# A nanobody at the surface of a ferrochelatase

The starting design is a 124-residue nanobody (VHH) that sets all three CDR loops against ferrochelatase from Ahtivirus sagseatwo. The structures and binding outcomes described here all come from computation, not measurement.

Target sequence: MTYAISGYDFLPSLLDEREVSYLGAILNKEFESRTAAWDEGRGMTKMIYKPPCAEVYYHRVQYFLNSYLRTDLLETYWFCTRYYNKSFMAAHTDRNACEVSVSLNITQDQPWELQLLDRFGAKQKFETLPGDAVLYSGIDLEHWRTPYQGEQYTQLFFHYVRSTGPYNREQGDEGPADYGV

Starting nanobody: QVQLVESGGGLVQPGGSLRLSCAASGFDFDVTILGWFRQDPGKEREFVAALVNIGDSTAYADSVKGRFTISRDNAKNTLYLQMNNPKPEDTAVYYCARIGYQYSVYSVESYGYWGQGTQVTVSS

Backbone model:
Amino acid sequence: MTYAISGYDFLPSLLDEREVSYLGAILNKEFESRTAAWDEGRGMTKMIYKPPCAEVYYHRVQYFLNSYLRTDLLETYWFCTRYYNKSFMAAHTDRNACEVSVSLNITQDQPWELQLLDRFGAKQKFETLPGDAVLYSGIDLEHWRTPYQGEQYTQLFFHYVRSTGPYNREQGDEGPADYGV
Amino acid sequence: QVQLVESGGGLVQPGGSLRLSCAASGFDFDVTILGWFRQDPGKEREFVAALVNIGDSTAYADSVKGRFTISRDNAKNTLYLQMNNPKPEDTAVYYCARIGYQYSVYSVESYGYWGQGTQVTVSS
């Protein structure tokens, strides 16, 4: 299994076309009331902390991953980010509450690669379609995105920790303090 | 591995100028955030400026805005700090740093890699 060895896996069609279209429509409406904010590490974005429309998928993906990874995961949080033209993601690693992370494409008007260094130091690139996801160890793997060339890109993030891992005390983490409500 | 080497420090008079350099190696210079910090003896490191290379943007501490300019030469993997109109309170050891953890440009804790520092002294 690539995740156990290299720290990542590509998960095609984690949500099917109907599911991702449903989420995209609801999230479009929810983002209408949000204010864009500048973030030095990502540029201009909008964020929704734990959007309720994604909760069922957060738990369904958790159960899938329990089987897929042969381990029990504990919940930390989920959130959704809307990126705009020239938005980016500077190279970094994540907080311990993000030990097991799913980066899920919801909407795009152009392709946008997620890039990371795997556990062997090799650069990996993932061009996803809506419904596809990348599973990755965000605390171990440096990851980034170069400036977006489209107009709008919506990404949903699911975070978990392993119940038997070193970060199980992060269970129920509420995410970064500035992720607004 | 990751290396950051500062140079160009020294004595400067108020109203003069000085340019600091930071030679970087062991990482992809183009996709990261780099910063300058400074430190007085016995105090914590203080944010001066950051270059968000991947996003082609900059941030400055209020105390240096309009006087200091952060820049880079991607072909040489080198970060610069141009210090114009320095004041005696700008006297400090200046450090080059690179983000490693999260991407809060202002937070010392987010910078996982540091140079050895270069002394800048502004005569009064």

Numbering runs sequentially along each chain, with no antibody scheme. In CDR1, D28 forms a salt bridge with target K123, V31 hydrogen-bonds backbone to backbone with target A91, and I33 touches target A90. In CDR2, I54 lies on a largely nonpolar surface made by target F88, A90, W144 and T146. CDR3 follows the target's H92–R95 loop and reaches its E40–R42 segment, while binder R98 pairs with target E142.

Every swap is in the binder. Each trial is made on, and compared with, the baseline, meaning the best design so far.

## CDR3 and the neighbouring CDR2

Trial 1 makes G55S and Y103R, and predicted affinity decreases. S55 rests on target F88, which glycine only grazed. R103 finds a salt bridge with target D178 but abandons the tyrosine's contacts with target G41, R42 and H92, including a hydrogen bond to R42. An exposed ion pair may be poor payment for vacating that patch.

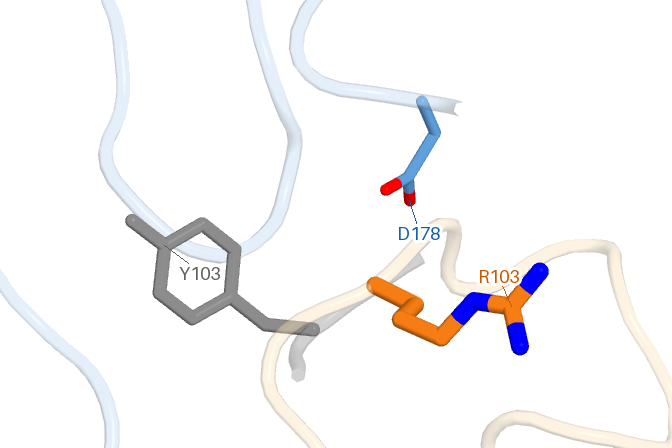
Y103R near target D178, with the old binder laid onto the new pose; in close-ups the old side chain is gray, the new one orange and the target blue. Each close-up shows one of several predicted models, with close polar atoms joined by dashes; some don't hold up in repeat predictions, and the text doesn't count them.

With I54F and Y101F in trial 2, predicted affinity decreases sharply. F54 keeps target F88, A90 and T146 but trades W144 for P147, so the ring may be too bulky to sit where isoleucine does. F101 loses the tyrosine's packing against target D94 and R95, and only skims the loop.

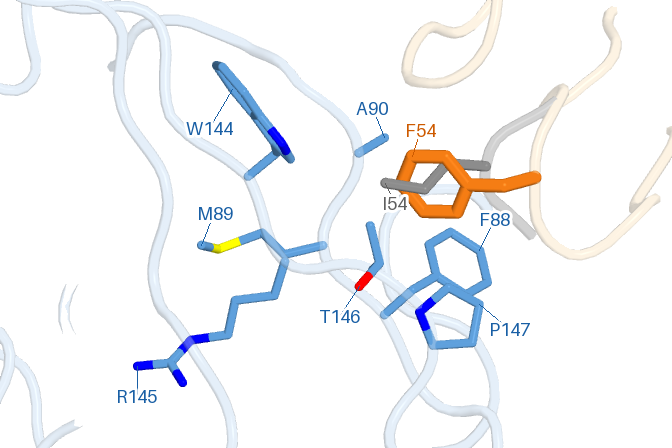
I54F among target F88, A90, W144, T146 and P147.

Trial 3 brings Q102L and Y106R, and predicted affinity increases. Q102 lay against target R95, with a backbone hydrogen bond to T93. L102 instead covers target G41, R42 and H92, and binder Y103 moves from there toward target R95 and P176. Leucine plausibly suits this patch because glycine, an arginine's stem and a histidine's face all offer surface to bury. R106 turns a hydrogen bond with target E40 into a salt bridge. Both swaps enter the baseline.

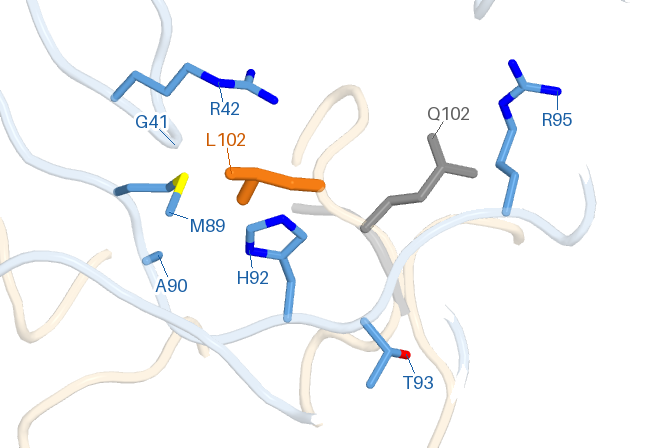
Q102L with target G41, R42, H92, T93 and R95.

## CDR1 and the surface around target A90 and A91

Trial 4 pairs V31T with G55S, and predicted affinity decreases by a wide margin. T31 keeps the backbone bond to target A91 and the contact with W144, but no longer packs against A91. S55 again meets target F88. Each swap puts a hydroxyl beside nonpolar surface, where shedding water may go unrewarded.

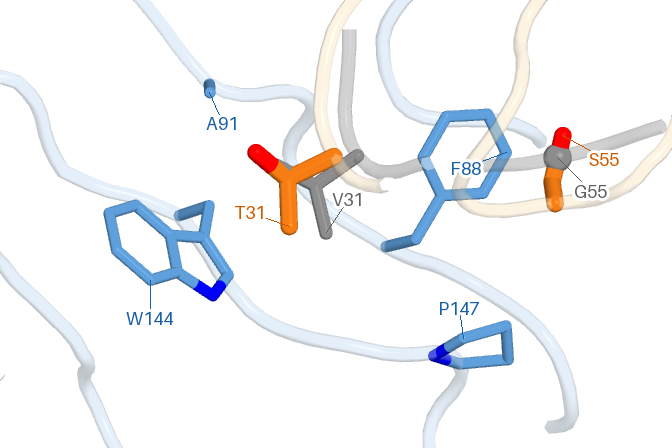
V31T and G55S near target F88, A91 and W144.

A large decrease in predicted affinity follows V31Y and V105E in trial 5. Y31 also holds the backbone bond and target W144, but gives up packing on A91 while reaching T146. E105 stays against target E40, as valine did, now bringing two negative charges together. Repulsion and a poorly fitting ring are both credible causes.

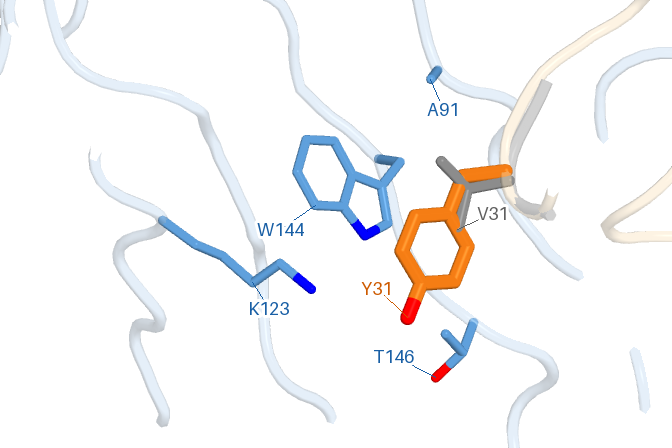
V31Y beside target A91, W144 and T146.

In trial 6, I33K and I54L decrease predicted affinity steeply. K33 still touches target A90, but carries a charge to a residue that cannot pair with it. L54 keeps target F88 and T146 and loses A90, suggesting that branching matters even at equal size. New contacts elsewhere, from binder A59 to target E40 and L102 to target M89 and A90, do not compensate.

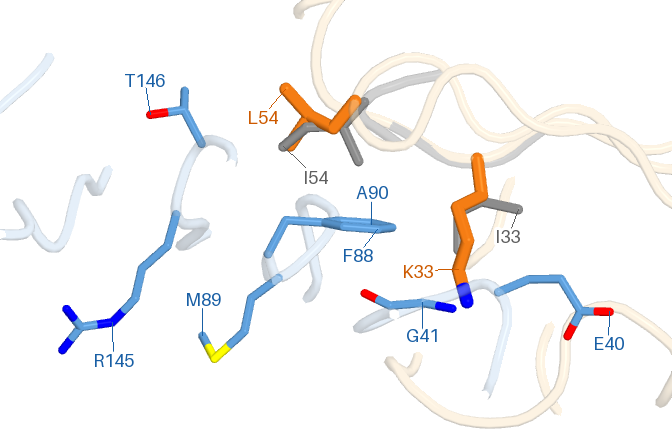
I54L and I33K around target F88, A90 and T146.

## CDR3 between target E40 and R95

Y101F and Y103A, in trial 7, leave predicted affinity essentially unchanged, so the baseline stays. F101 lies against target D94 and R95 just as tyrosine did. A103 loses target R95 and P176, while binder V105 gains a backbone hydrogen bond to target E40. Neither the hydroxyl at 101 nor the ring at 103 seems necessary here, which casts more suspicion on I54F in trial 2.

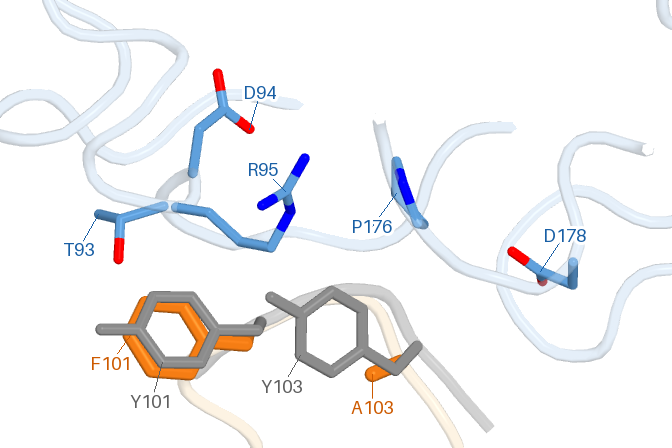
Y101F and Y103A near target D94, R95 and P176.

Predicted affinity decreases in trial 8, which makes S57A and L102Y. A57 settles on target W38, which serine only brushed. Y102 hydrogen-bonds to target D39 and the G41 backbone and still packs against G41 and H92, but loses R42. The added bonds may be worth less than leucine's fit.

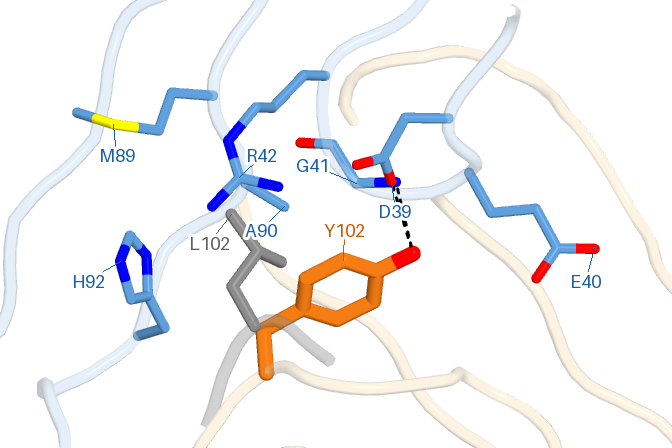
L102Y among target D39, G41, R42 and H92.

Trial 9 tries S57I and Y103D, with no real change in predicted affinity, and neither is kept. I57 reaches both target W38 and F88, while D103 leaves target R95 and P176 and finds no lasting partner. A gain and a loss could be cancelling, although trial 7 also suggests that position 103 now contributes little.

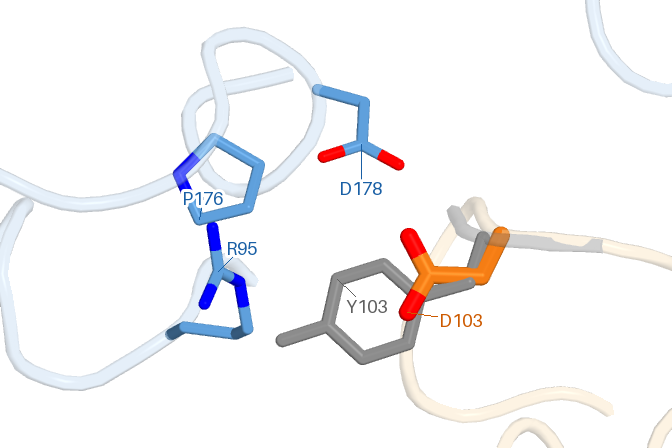
Y103D near target R95, P176 and D178.

After T32S and R106L in trial 10, predicted affinity holds about level and the baseline stands. S32 loses a marginal touch on target A91, and L106 gives up the salt bridge with target E40. That bridge therefore looks dispensable, pointing to Q102L as the likelier source of the gain in trial 3.

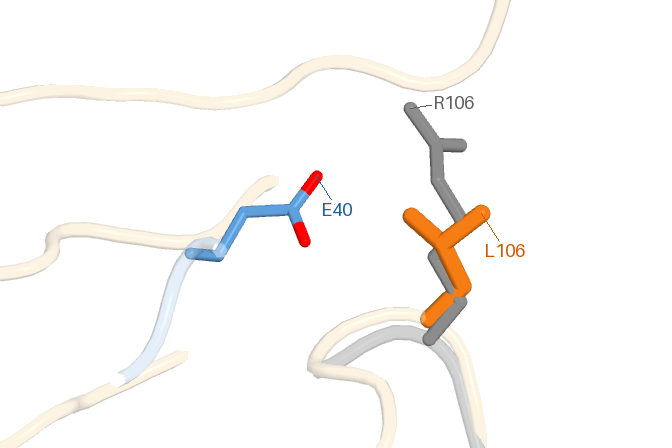
R106L beside target E40.

Trial 11 combines I54N and L102E, and predicted affinity decreases greatly. The pose shifts, and polar N54 has no stable contact where isoleucine covered target F88, A90 and T146. E102 returns to the original glutamine's arrangement, bonding to the target T93 backbone and adding a salt bridge with R95, while binder Y103 reoccupies target G41, R42 and H92. The new ion pair apparently cannot offset losing two hydrophobic side chains.

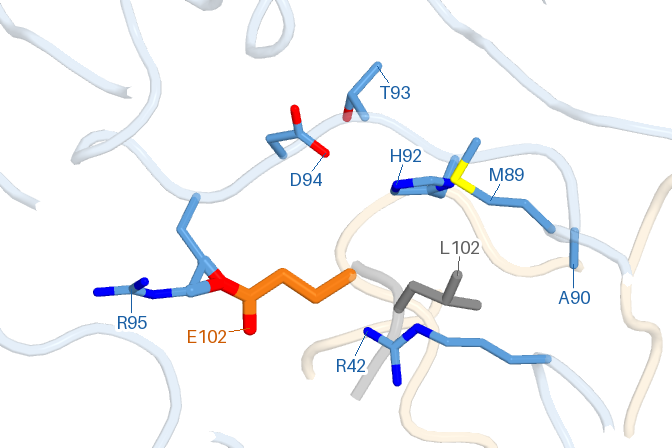
L102E with target R42, H92, T93 and R95.

## Target F88, W144 and the surrounding rim

Trial 12 introduces G55A and I99L, and predicted affinity increases. A55 lays a methyl group on target F88, which glycine scarcely reached, without serine's hydroxyl. L99 lightly touches target H92 as well as the A91 that isoleucine brushed. Binder L102 also gains a backbone hydrogen bond to target R42 and packs against M89, so the benefit could come from CDR2, a better-seated CDR3, or both. The two swaps join the baseline.

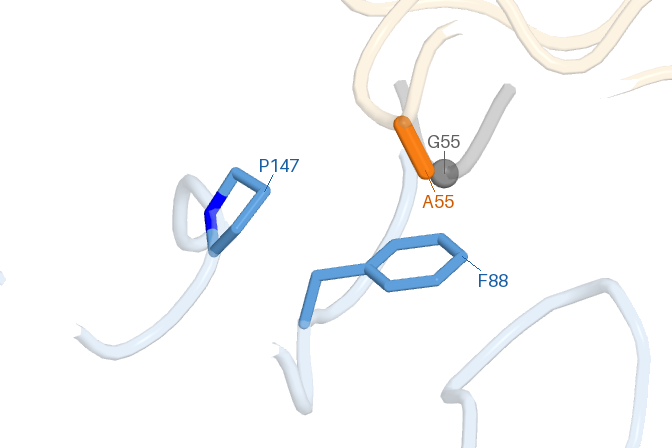
G55A next to target F88 and P147.

D28Y and R98G decrease predicted affinity in trial 13. Y28 spreads over target L117, K123 and W144 but forfeits the salt bridge with K123. G98 loses the bridge to target E142 and may loosen the base of CDR3. At least one of the original charged residues seems to be useful.

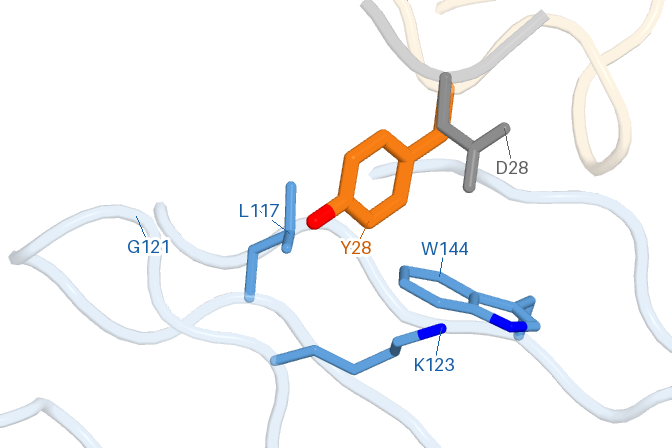
D28Y against target L117, K123 and W144.

Predicted affinity barely moves with V31I and T32V in trial 14, and they are not carried forward. I31 preserves valine's backbone bond to target A91 and its packing on A91 and W144. V32, like threonine, stays at the fringe, brushing target A90 and A91. Unlike threonine or tyrosine at 31, isoleucine keeps the A91 packing, which may explain why it is tolerated.

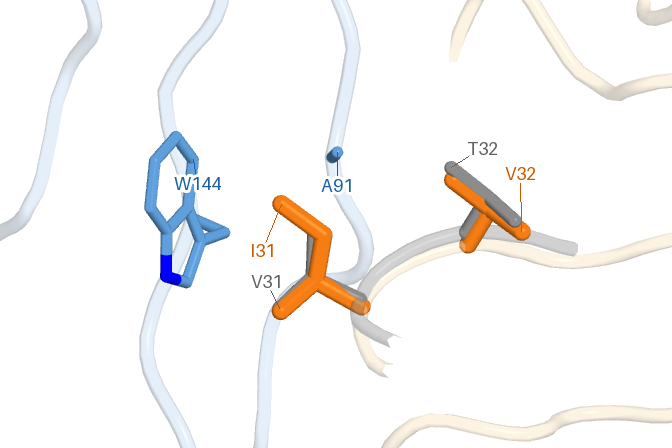
V31I and T32V near target A91 and W144.

Trial 15 makes A55D and G100H, for a decrease in predicted affinity. D55 still meets target F88, but a carboxylate is a poor partner for an aromatic face. H100 retains glycine's backbone bond to target T93 and adds packing and another hydrogen bond there. Elsewhere, binder V52 gains target E40 and L102 loses target M89. The misplaced charge or a disturbed CDR3 could be responsible.

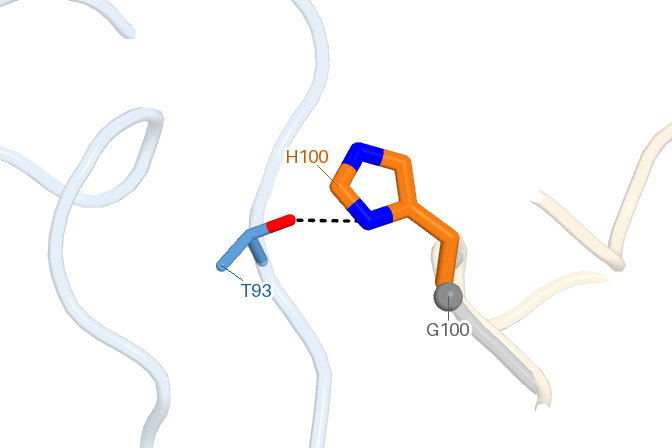
G100H beside target T93.

With D28N and I54V, trial 16 shows decreased predicted affinity. Neutral N28 cannot form the salt bridge and only grazes target K123 and W144. Shorter V54 keeps target F88, A90 and T146 but misses W144, while binder Y103 picks up target P176. Even conservative swaps can remove specific contacts, though their separate costs are unknown.

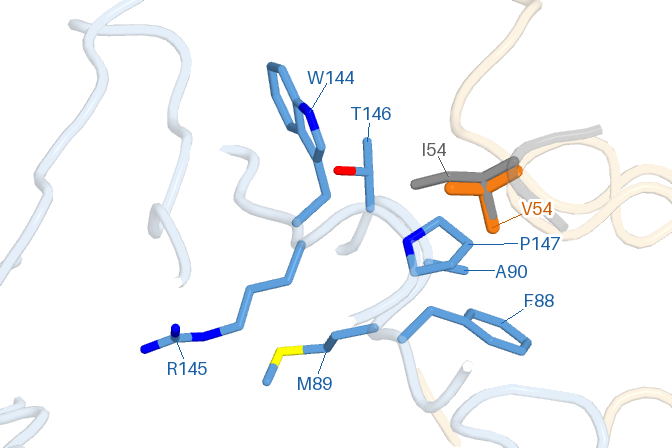
I54V among target F88, A90, W144 and T146.

Trial 17 applies I54Y and Y103R, and predicted affinity decreases heavily. Y54 keeps target F88 and T146 but slides toward P147, off A90 and W144. R103 exchanges target R95 for a salt bridge with D178. Binder A55 gains target W38, but L102 loses its R42 backbone bond and M89 contact, and R106 its bridge to target E40. An oversized ring at 54 may be unseating the wider interface.

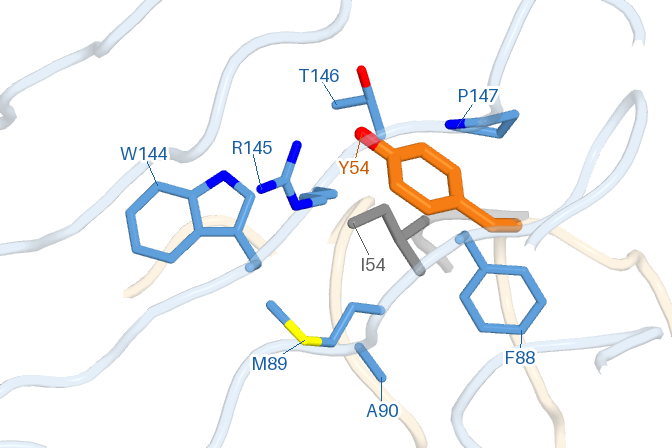
I54Y among target F88, A90, W144, T146 and P147.

## The whole interface

The best design is the baseline from trial 12, carrying G55A, I99L, Q102L and Y106R. Its predicted affinity is far higher than the starting design's, and its interface is modelled with confidence.

Final nanobody: QVQLVESGGGLVQPGGSLRLSCAASGFDFDVTILGWFRQDPGKEREFVAALVNIADSTAYADSVKGRFTISRDNAKNTLYLQMNNPKPEDTAVYYCARLGYLYSVRSVESYGYWGQGTQVTVSS

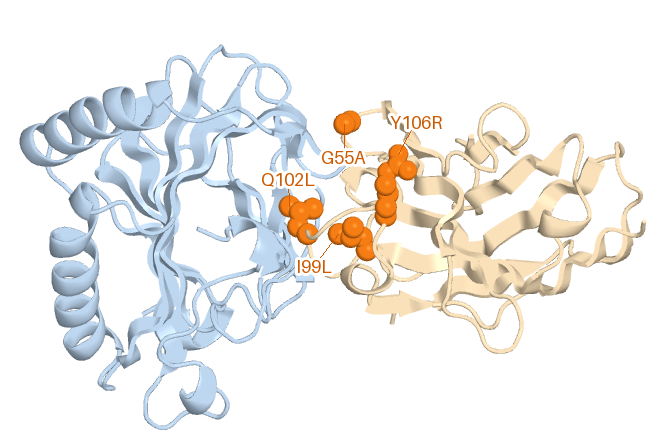
The final complex, with the target pale blue, the binder pale orange and side chains that differ from the start as orange spheres.

Because swaps came in pairs, lessons about single positions are inferences. The predictions favor closely fitting aliphatic side chains at the heart of the binder's interface: isoleucine at 54 on target F88, A90, W144 and T146; leucine at 102 on target G41, R42, M89 and H92; and valine or isoleucine at 31 on target A91 and W144. Alanine at 55, isoleucine at 33 and leucine at 99 accompany them.

They also favor keeping the backbone bonds from binder 31 and 100 to target A91 and T93, and the charges of D28 and R98 opposite target K123 and E142. With L102 in place, binder positions 32, 101, 103 and 106 appear more forgiving.

The changes to avoid, by these predictions, are aromatic rings at 31, 54 or 102, other replacements for I54, polar or charged groups against target F88, A90 and A91, and an acid facing target E40. An added salt bridge or hydrogen bond is not expected to repay the loss of good packing.